# Fitting a minibinder to a Sneathiella oxygenase

The surface this 80-residue minibinder covers is made mostly of loops, with aromatic, polar and charged side chains intermingled. It belongs to a 2OG-Fe(II) oxygenase family protein from Sneathiella.

Target sequence: MIVMPSAPLRNSRTASVYVNQVFSEEECDRILASLDEDKWEEAMVGGIAGKGVFSVQKDYRSNYQQTVPVANDGFPLNRIGQEISTANSSLWRFDLDGFAEDDLPWVMNYCRVGDHNNWHVDVGQAATASRKLGFSLQLTDGTEYEGGDLAFHRIRKERGELTRKGTLVVFPAFWLHKVAPMIAGHRKSVVGWVHGPSFR

Starting binder: HFFRFDFDEDDEDDEAFLDFFQDFAEFLAFGDDEDDLREFLDDFNEESFERMKNHFGDDFDLDDFRDFFYDIFDFYADFR

Predicted starting complex, target first:
């Protein structure tokens, strides 16, 4: 019998999404109270990279965003970063550099019927090329709205699992995901990315 | 965001493209050289391409499809 040595597979078996309710209702409300209602920016449409066959411009993103306010003690990014480090250690073990100054997190607001963010990955060119993990922190409880489900290609999660207020969802930046169209109510979340060096 | 799609996962042709692109995105993250990319793209057959053809122009064939992803790989490798 020939025993073939094998190298460990580098995270190819971890088509996994980290899900944990790590923020309290009070912490979520603190983030919401820090927002400035005059700072919402409309975020519609993103291009498909490449040549003409993938350059069709369609309504595949419609929501609002503003930068997440960070307190003097680093809240909420310090807490989010700690939890992402925990998730990474248990699941992917990517090499991470942290948040990038030119790619800081947003609060996303799905507030109109039909607001959505169709199937996409978070990596691309330039500033997004070094994204390793994406995250979503649920600020509004799933009982406050209809539609707006965060979904991942080939990974099934129950709606209640992803939509409890204070739930942090972490996933590989190259993993296809979407936010389904809003039917009613408003959905707010903190969304961002942790960067790192090229995979080894 | 450069990789966004207006696809319907309940459509079998759209699901096939999402499956392919997910595999490609993982390959971009972890693939080490161009020979592995050729093997990955050569395994993608014409029947699978025809299932997704509603997202391509009339003159865009399977070789054009493969060349497009080679171009993405070369471009993306410069920025990883």
């Amino acid at each position: 019998m020939i025993v073939m040595p094998s190298a460990p597979l580098r995270n190819s078996r971890t088509a996994s999404v980290y899900v944990n309710q790590v923020f309290s209702e009070e912490e979520c409300d603190r983030i919401l109270a820090s927002l400035d209602e005059d700072k919402w920016e409309e975020a519609m449409v993103g291009g498909i990279a490449g040549k003409g066959v993938f350059s069709v411009q369609k309504d595949y993103r419609s929501n609002y965003q503003q930068t997440v306010p960070v307190a003097n003690d680093g809240f909420p990014l310090n807490r989010i970063g700690q939890e992402i480090s925990t998730a990474n250690s248990s699941l992917w073990r990517f090499d991470l550099d942290g948040f990038a100054e030119d790619d800081l997190p947003w609060v996303m607001n799905y507030c109109r019927v039909g607001d959505h963010n169709n199937w996409h990955v978070d990596v691309g060119q330039a500033a997004t090329a070094s994204r390793k993990l994406g995250f979503s922190l649920q600020l509004t409880d799933g009982t406050e709205y209809e539609g707006g489900d965060l979904a991942f290609h080939r990974i099934r999660k129950e709606r209640g699992e992803l939509t409890r207020k204070g739930t942090l969802v972490v996933f590989p930046a190259f993993w296809l995901h979407k936010v389904a169209p809003m039917i009613a109510g408003h959905r707010k979340s903190v969304v961002g990315w942790v960067h790192g060096p090229s995979f080894r | 965001h450069f990789f966004r799609f207006d696809f319907d996962e309940d459509d079998e042709d759209d699901e096939a493209f999402l499956d392919f692109f997910q595999d490609f995105a993982e390959f971009l993250a972890f693939g080490d050289d161009e020979d592995d990319l050729r093997e990955f793209l050569d395994d993608f057959n014409e029947e699978s391409f025809e299932r997704m053809k509603n997202h391509f122009g009339d003159d865009f064939d399977l070789d054009d499809f493969r060349d497009f992803f080679y171009d993405i790989f070369d471009f993306y490798a410069d920025f990883r």

All structures and binding outcomes here are predicted, not measured. Each step makes several swaps in the baseline, the best binder so far, so no swap is tested alone.

## The N-terminal loop and first helix

Q: In what direction, if any, would F7E, D19G, F56L and G57L move binding?

A: Sharply downward, with no reliable pose predicted. In the first helix, D19 hydrogen-bonds to target H153 and forms a salt bridge with target R154. Glycine can do neither and may also loosen the helix. Binder F56, which rests on target V53 and F54, shrinks too, so the cause is uncertain.

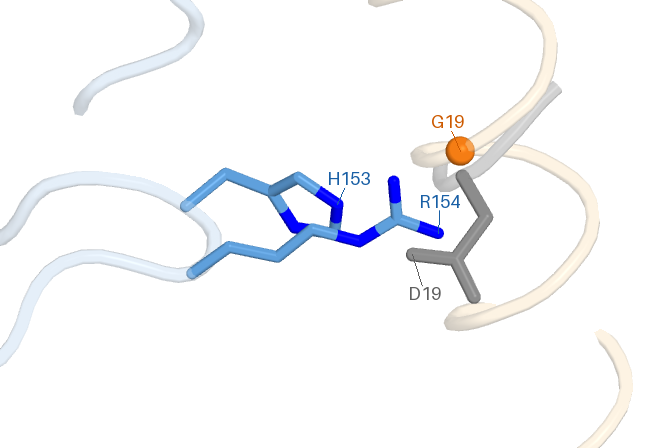
D19G beside target H153 and R154, with the old side chain gray, the new one orange and target residues blue. Each close-up shows one of several predicted models, with close polar atoms joined by dashes; the description keeps to bonds found in a majority of the models.

Q: With R4F, D6W, Q22I and F75H, would you call the result a stronger or weaker binder?

A: Much weaker in the prediction, again without a dependable pose. Binder R4 hydrogen-bonds to target N117, D6 to target N118, and Q22 to the backbone of target F174 and L176. Their greasy replacements probably cannot compensate for those bonds.

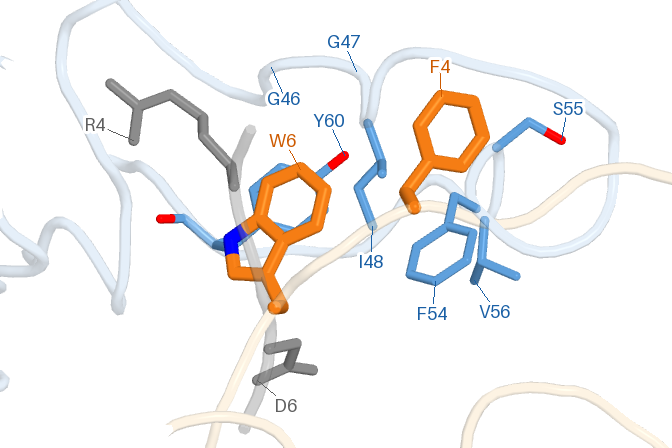
R4F and D6W laid onto the earlier pose, near target I48, F54 and Y60.

Q: Are R4Q, F7L, E26L and F27L favourable or unfavourable for binding?

A: Favourable, as modelled, and this becomes the baseline. Q4 keeps the bond to target N117, adds bonds to the backbone of target Y60 and N118, and brings no positive charge near target R61. L26 still sits on target F174 and W175, a plausible home for leucine, and also reaches target L9 and R10. Binder D23 gains a salt bridge with that arginine.

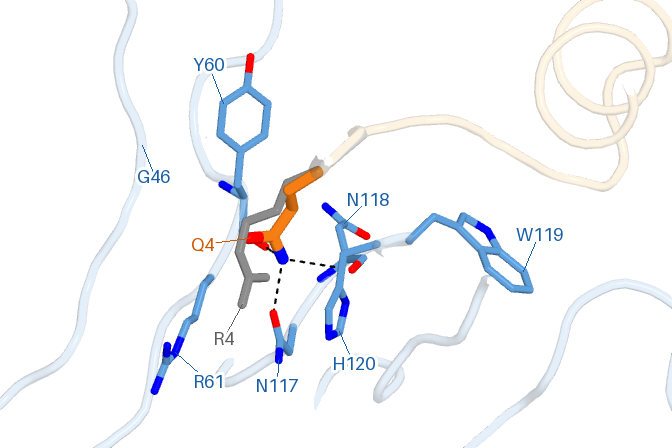
R4Q among target Y60, R61, N117 and N118.

Q: If the Q4D, E15K and F60E variant were made, would it lose grip on the target?

A: No, its predicted grip stays about the same, and the baseline stands. D4 lies against target Y60 and H120 without glutamine's hydrogen bonds, and K15 gives up a salt bridge with target R154. Neither seems essential here.

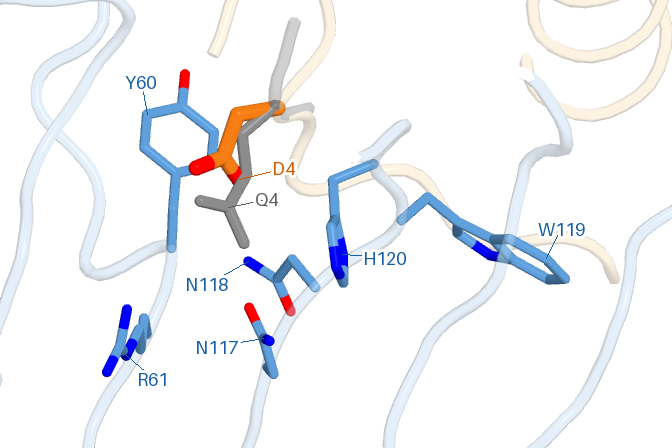
Q4D beside target Y60, N117 and H120.

Q: Do Q4H, E9L and F68L disrupt association with the target?

A: No, computed association is essentially unaffected, and the swaps are not kept. H4 also packs without hydrogen bonds. L9 stays on target W119 but drops a bond to it and the salt bridge with target K178. The pose shifts, and new contacts from binder F3 and I72 to target F54 may compensate.

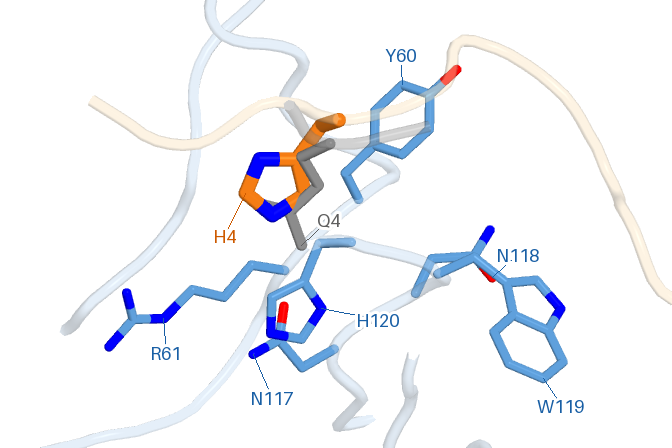
Q4H near target Y60, N117 and H120.

Q: Could you tell me whether Q4R, D6G, L18M and F75E tend to improve or spoil binding?

A: They are predicted to improve it, giving a new baseline. In a shifted pose, R4 lies along target Y60, R61, N118 and H120 and bonds to target N117, despite the nearby like charge. G6 gives up a bond to target N118, M18 trades target L176 for H153, and E75, in the fourth helix, hydrogen-bonds to target Q125. Since steps both removing and restoring R4 come out ahead, the accompanying swaps probably matter.

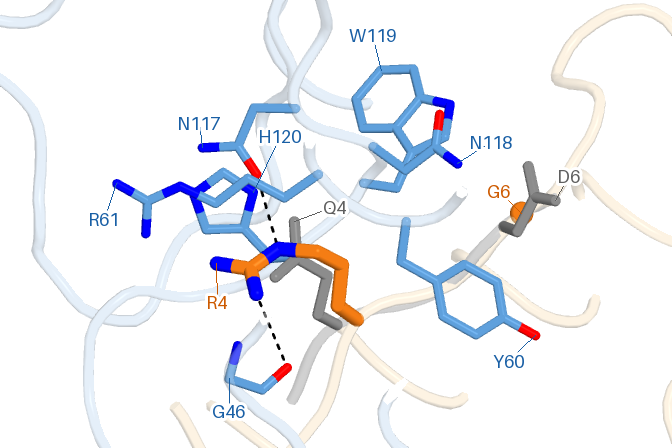
Q4R and D6G near target Y60, R61, N117 and N118.

Q: Which way, if any, would F3A, R4L, F5I and F56Y move binding?

A: Downward, by prediction. The N-terminal loop rearranges: L4 takes over the backbone bond that F5 makes to target W119, while I5 moves from target F54 to S55 and Q57. Losing arginine's broad packing and its bond to target N117 may be the cost.

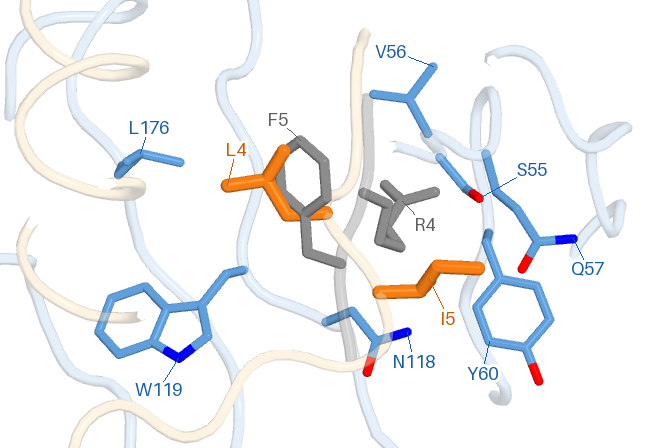
R4L and F5I near target S55, Q57, W119 and L176.

Q: Would F2L, E15N, M18Y and Y76F make a stronger or weaker binder?

A: Weaker, as computed, and the pose moves. F2 lies across target V123, G124 and Q125, whereas L2 finds no stable contact. N15 loses the salt bridge with target R154, and Y18 trades target H153 for L176. F76, lacking a hydroxyl, loses the bond to the backbone of target A129.

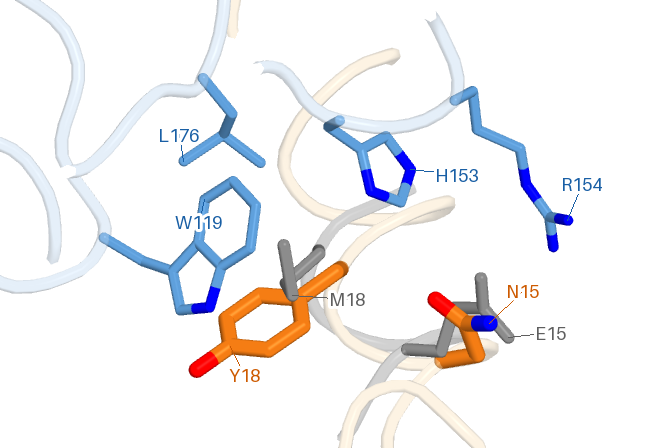
M18Y and E15N near target W119, H153, R154 and L176.

Q: Are F2Y, L7I, E9G and E47W favourable or unfavourable?

A: Unfavourable in the model. Y2 moves over to target H120, V121 and D122, suggesting that the added hydroxyl fits poorly at the old site. G9 only grazes target W119 and cannot pair with target K178. I7 makes little contact and W47 none.

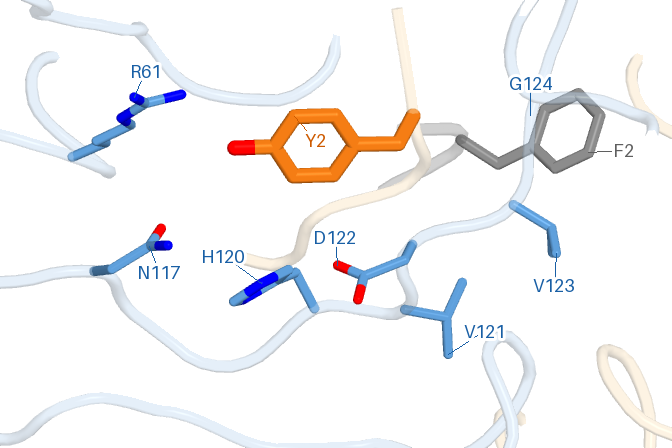
F2Y beside target H120, V121 and D122.

## The hydrophobic patch under the first helix and its surroundings

Q: Would a variant with F30I, F40Y and F69Q lose its grip?

A: Yes, the predicted grip loosens greatly, and the pose shifts. At the end of the first helix, F30 packs against target T14, F174 and F199. I30 keeps only F199 of these and picks up target P8, so the patch may need a broad ring. Y40 stays on target P5, while Q69 leaves target F54.

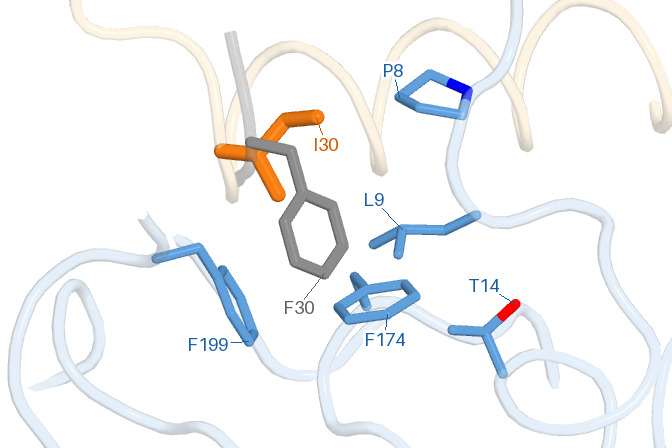
F30I near target P8, T14, F174 and F199.

Q: Do F5G, E15A and D43M disrupt association?

A: No, modelled association is about unchanged, so the baseline stays. G5 loses both target F54 and the backbone bond to target W119, and A15 loses the salt bridge with target R154. The pose shifts and binder F30 gains target L9, but the contacts do not really explain this tolerance.

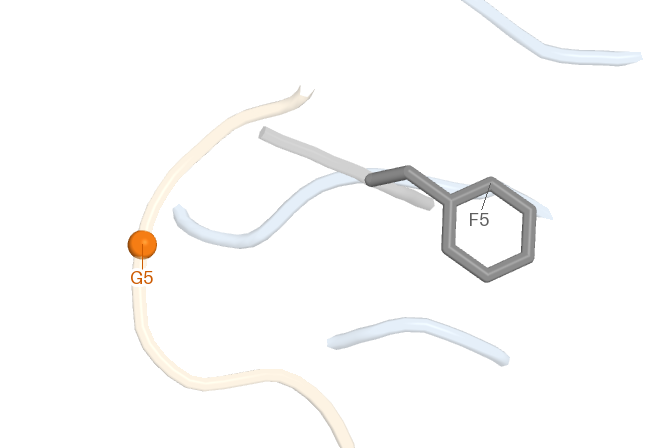
F5G, with the old binder laid onto the new pose and no target residue near enough to draw.

Q: Do E9R, F30L and F69S tend to improve or spoil binding?

A: They are expected to spoil it. L30 holds target F199 but loses T14 and F174, again suggesting that an aliphatic side chain covers too little. R9 leaves the interface, perhaps repelled by target K178, and S69 loses target F54.

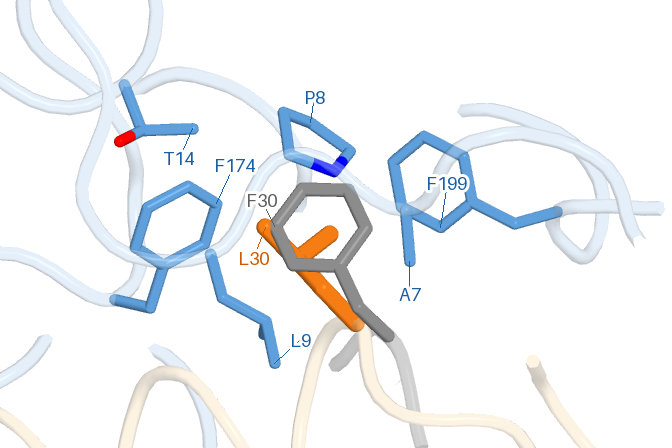
F30L near target T14, F174 and F199.

Q: In what direction, if any, would A29V, F69L and F79S move binding?

A: Upward in the prediction, and all three carry forward. V29 keeps alanine's contacts with target F174 and F199 and adds target V123, plausibly filling a small hydrophobic gap. S79 hydrogen-bonds to the backbone of target A126, and binder L7 gains a backbone bond to target W119. L69 leaves target F54, so that contact appears dispensable.

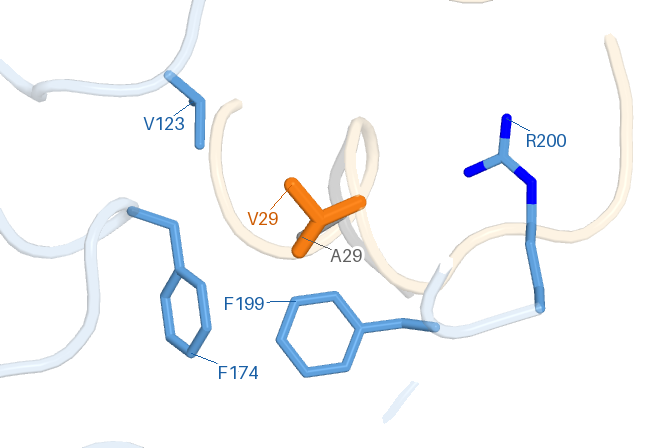
A29V among target V123, F174 and F199.

Q: With R4A, E9R, F60I and F65Q, is the binder stronger or weaker?

A: Weaker, as modelled. A4 touches only target Y60, and R9 again loses target W119 and K178. I60 lets go of target K51, and Q65 makes no contact. Backbone bonds from binder F5 and L7 to target W119 also vanish, suggesting a less well anchored loop.

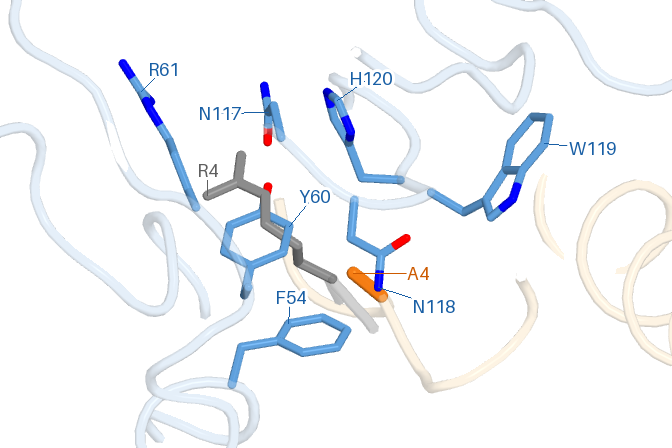
R4A near target Y60, R61, N117 and H120.

Q: Are M18L, V29L and L69I favourable or unfavourable?

A: Unfavourable, by prediction. L18 adds target L176, L29 keeps valine's partners and adds a backbone bond to target R200, and I69 stays clear of the target. These contacts do not explain the decline, though binder R4 does lose target R61 and N118.

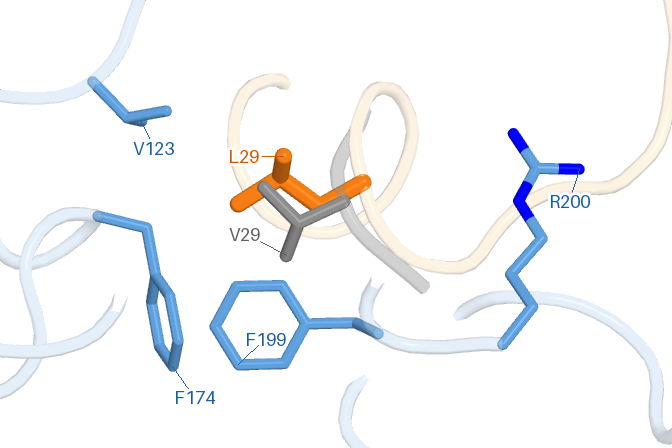
V29L beside target V123, F174, F199 and R200.

## The two ends of the binder

Q: Would the H1M, M18L and S79N variant lose grip?

A: Yes, its computed grip loosens. M1 adds target V121, L18 again adds target L176, and N79 keeps the bond to target A126 but leaves Q125. Elsewhere, binder V29 loses target V123 and binder F5 loses target F54. M18L recurs in a weaker design, which makes it a suspect.

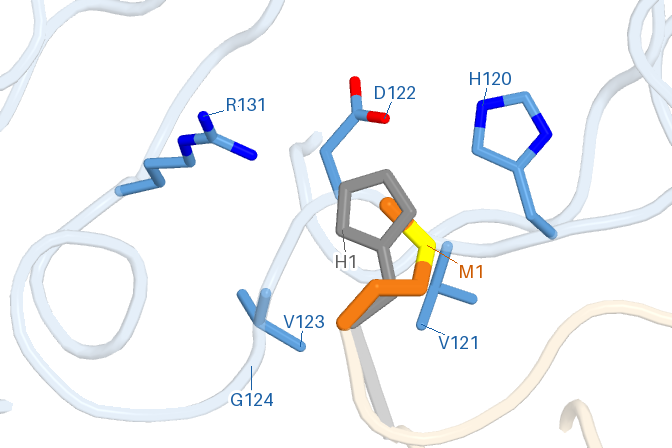
H1M beside target H120 and V121.

Q: Do F2D, V29L, G31S and D43T disrupt association?

A: Yes, association is predicted to suffer. D2, small and charged, loses the ring's packing on target G124 and Q125. L29 misses target V123 this time, and S31 loses glycine's backbone bond to target R200. Position 43 has little contact to lose.

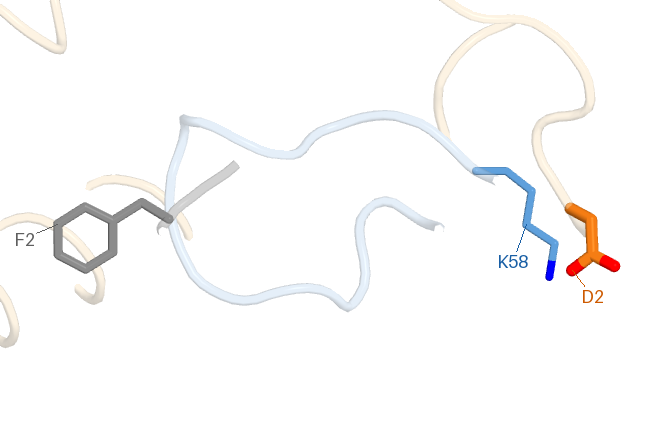
F2D, with the old binder laid onto the new pose, near target K58.

Q: Do H1M, G6N, F68L and S79N tend to improve or spoil binding?

A: They seem to do neither in the prediction, and the baseline holds. M1 again reaches target V121, N79 bonds to target A126, L68 stays on target F54, and N6 only brushes target N118. H1M and S79N are tolerated here, which strengthens the suspicion of M18L, although G6N or F68L could be compensating.

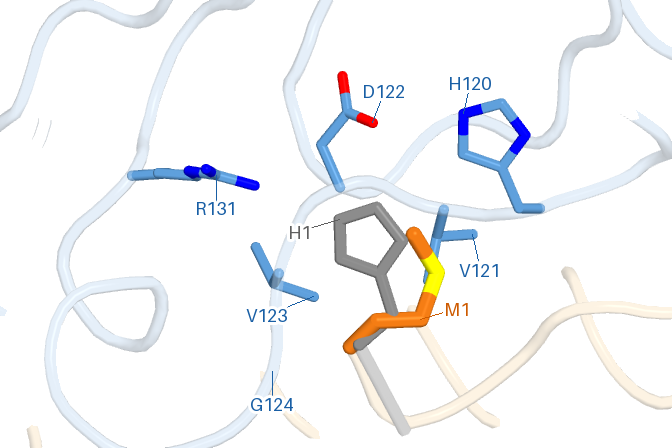
H1M near target H120, V121 and D122.

## The whole interface

The best design is the baseline formed by A29V, F69L and F79S. It also carries D6G, F7L, L18M, E26L, F27L and F75E, with arginine restored at position 4. It is predicted to bind far better than the start, with a confidently modelled interface.

Final binder: HFFRFGLDEDDEDDEAFMDFFQDFALLLVFGDDEDDLREFLDDFNEESFERMKNHFGDDFDLDDFRDFLYDIFDEYADSR

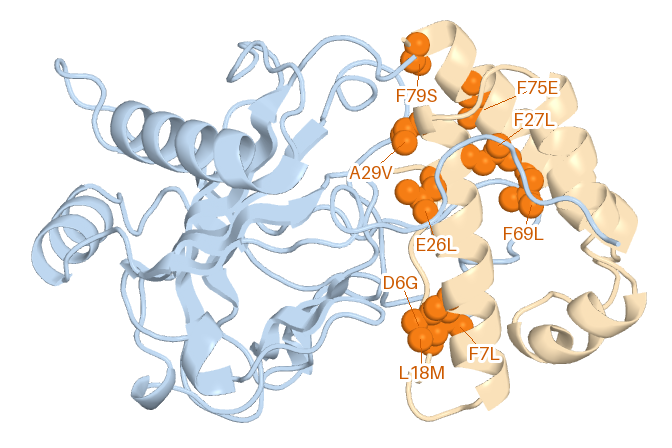
The final complex, with the target pale blue, the binder pale orange and side chains that differ from the start as orange spheres.

The predictions favor a first helix that covers target F174 and F199 with hydrophobic side chains: leucine at binder position 26, compact valine at 29 and phenylalanine at 30. Earlier in that helix, they favor methionine at 18 against target W119 and H153. The best design also keeps D19 and D23 facing target arginines, and Q22 bonded to the target backbone.

In the N-terminal loop, they favor phenylalanine at 2 and a polar residue at 4, with arginine or glutamine able to reach target N117. Glutamate at 9 suits target K178, though leucine is tolerated. At the far end, Y76 and S79 offer hydroxyls to the target backbone.

Swaps to avoid are those seen only in designs predicted to be weaker, notably nonpolar residues at 4, arginine or glycine at 9, glycine at 19, leucine at 18 or 29, and the replacements tried for F2 and F30. Each comes with other swaps, so its individual effect remains an inference.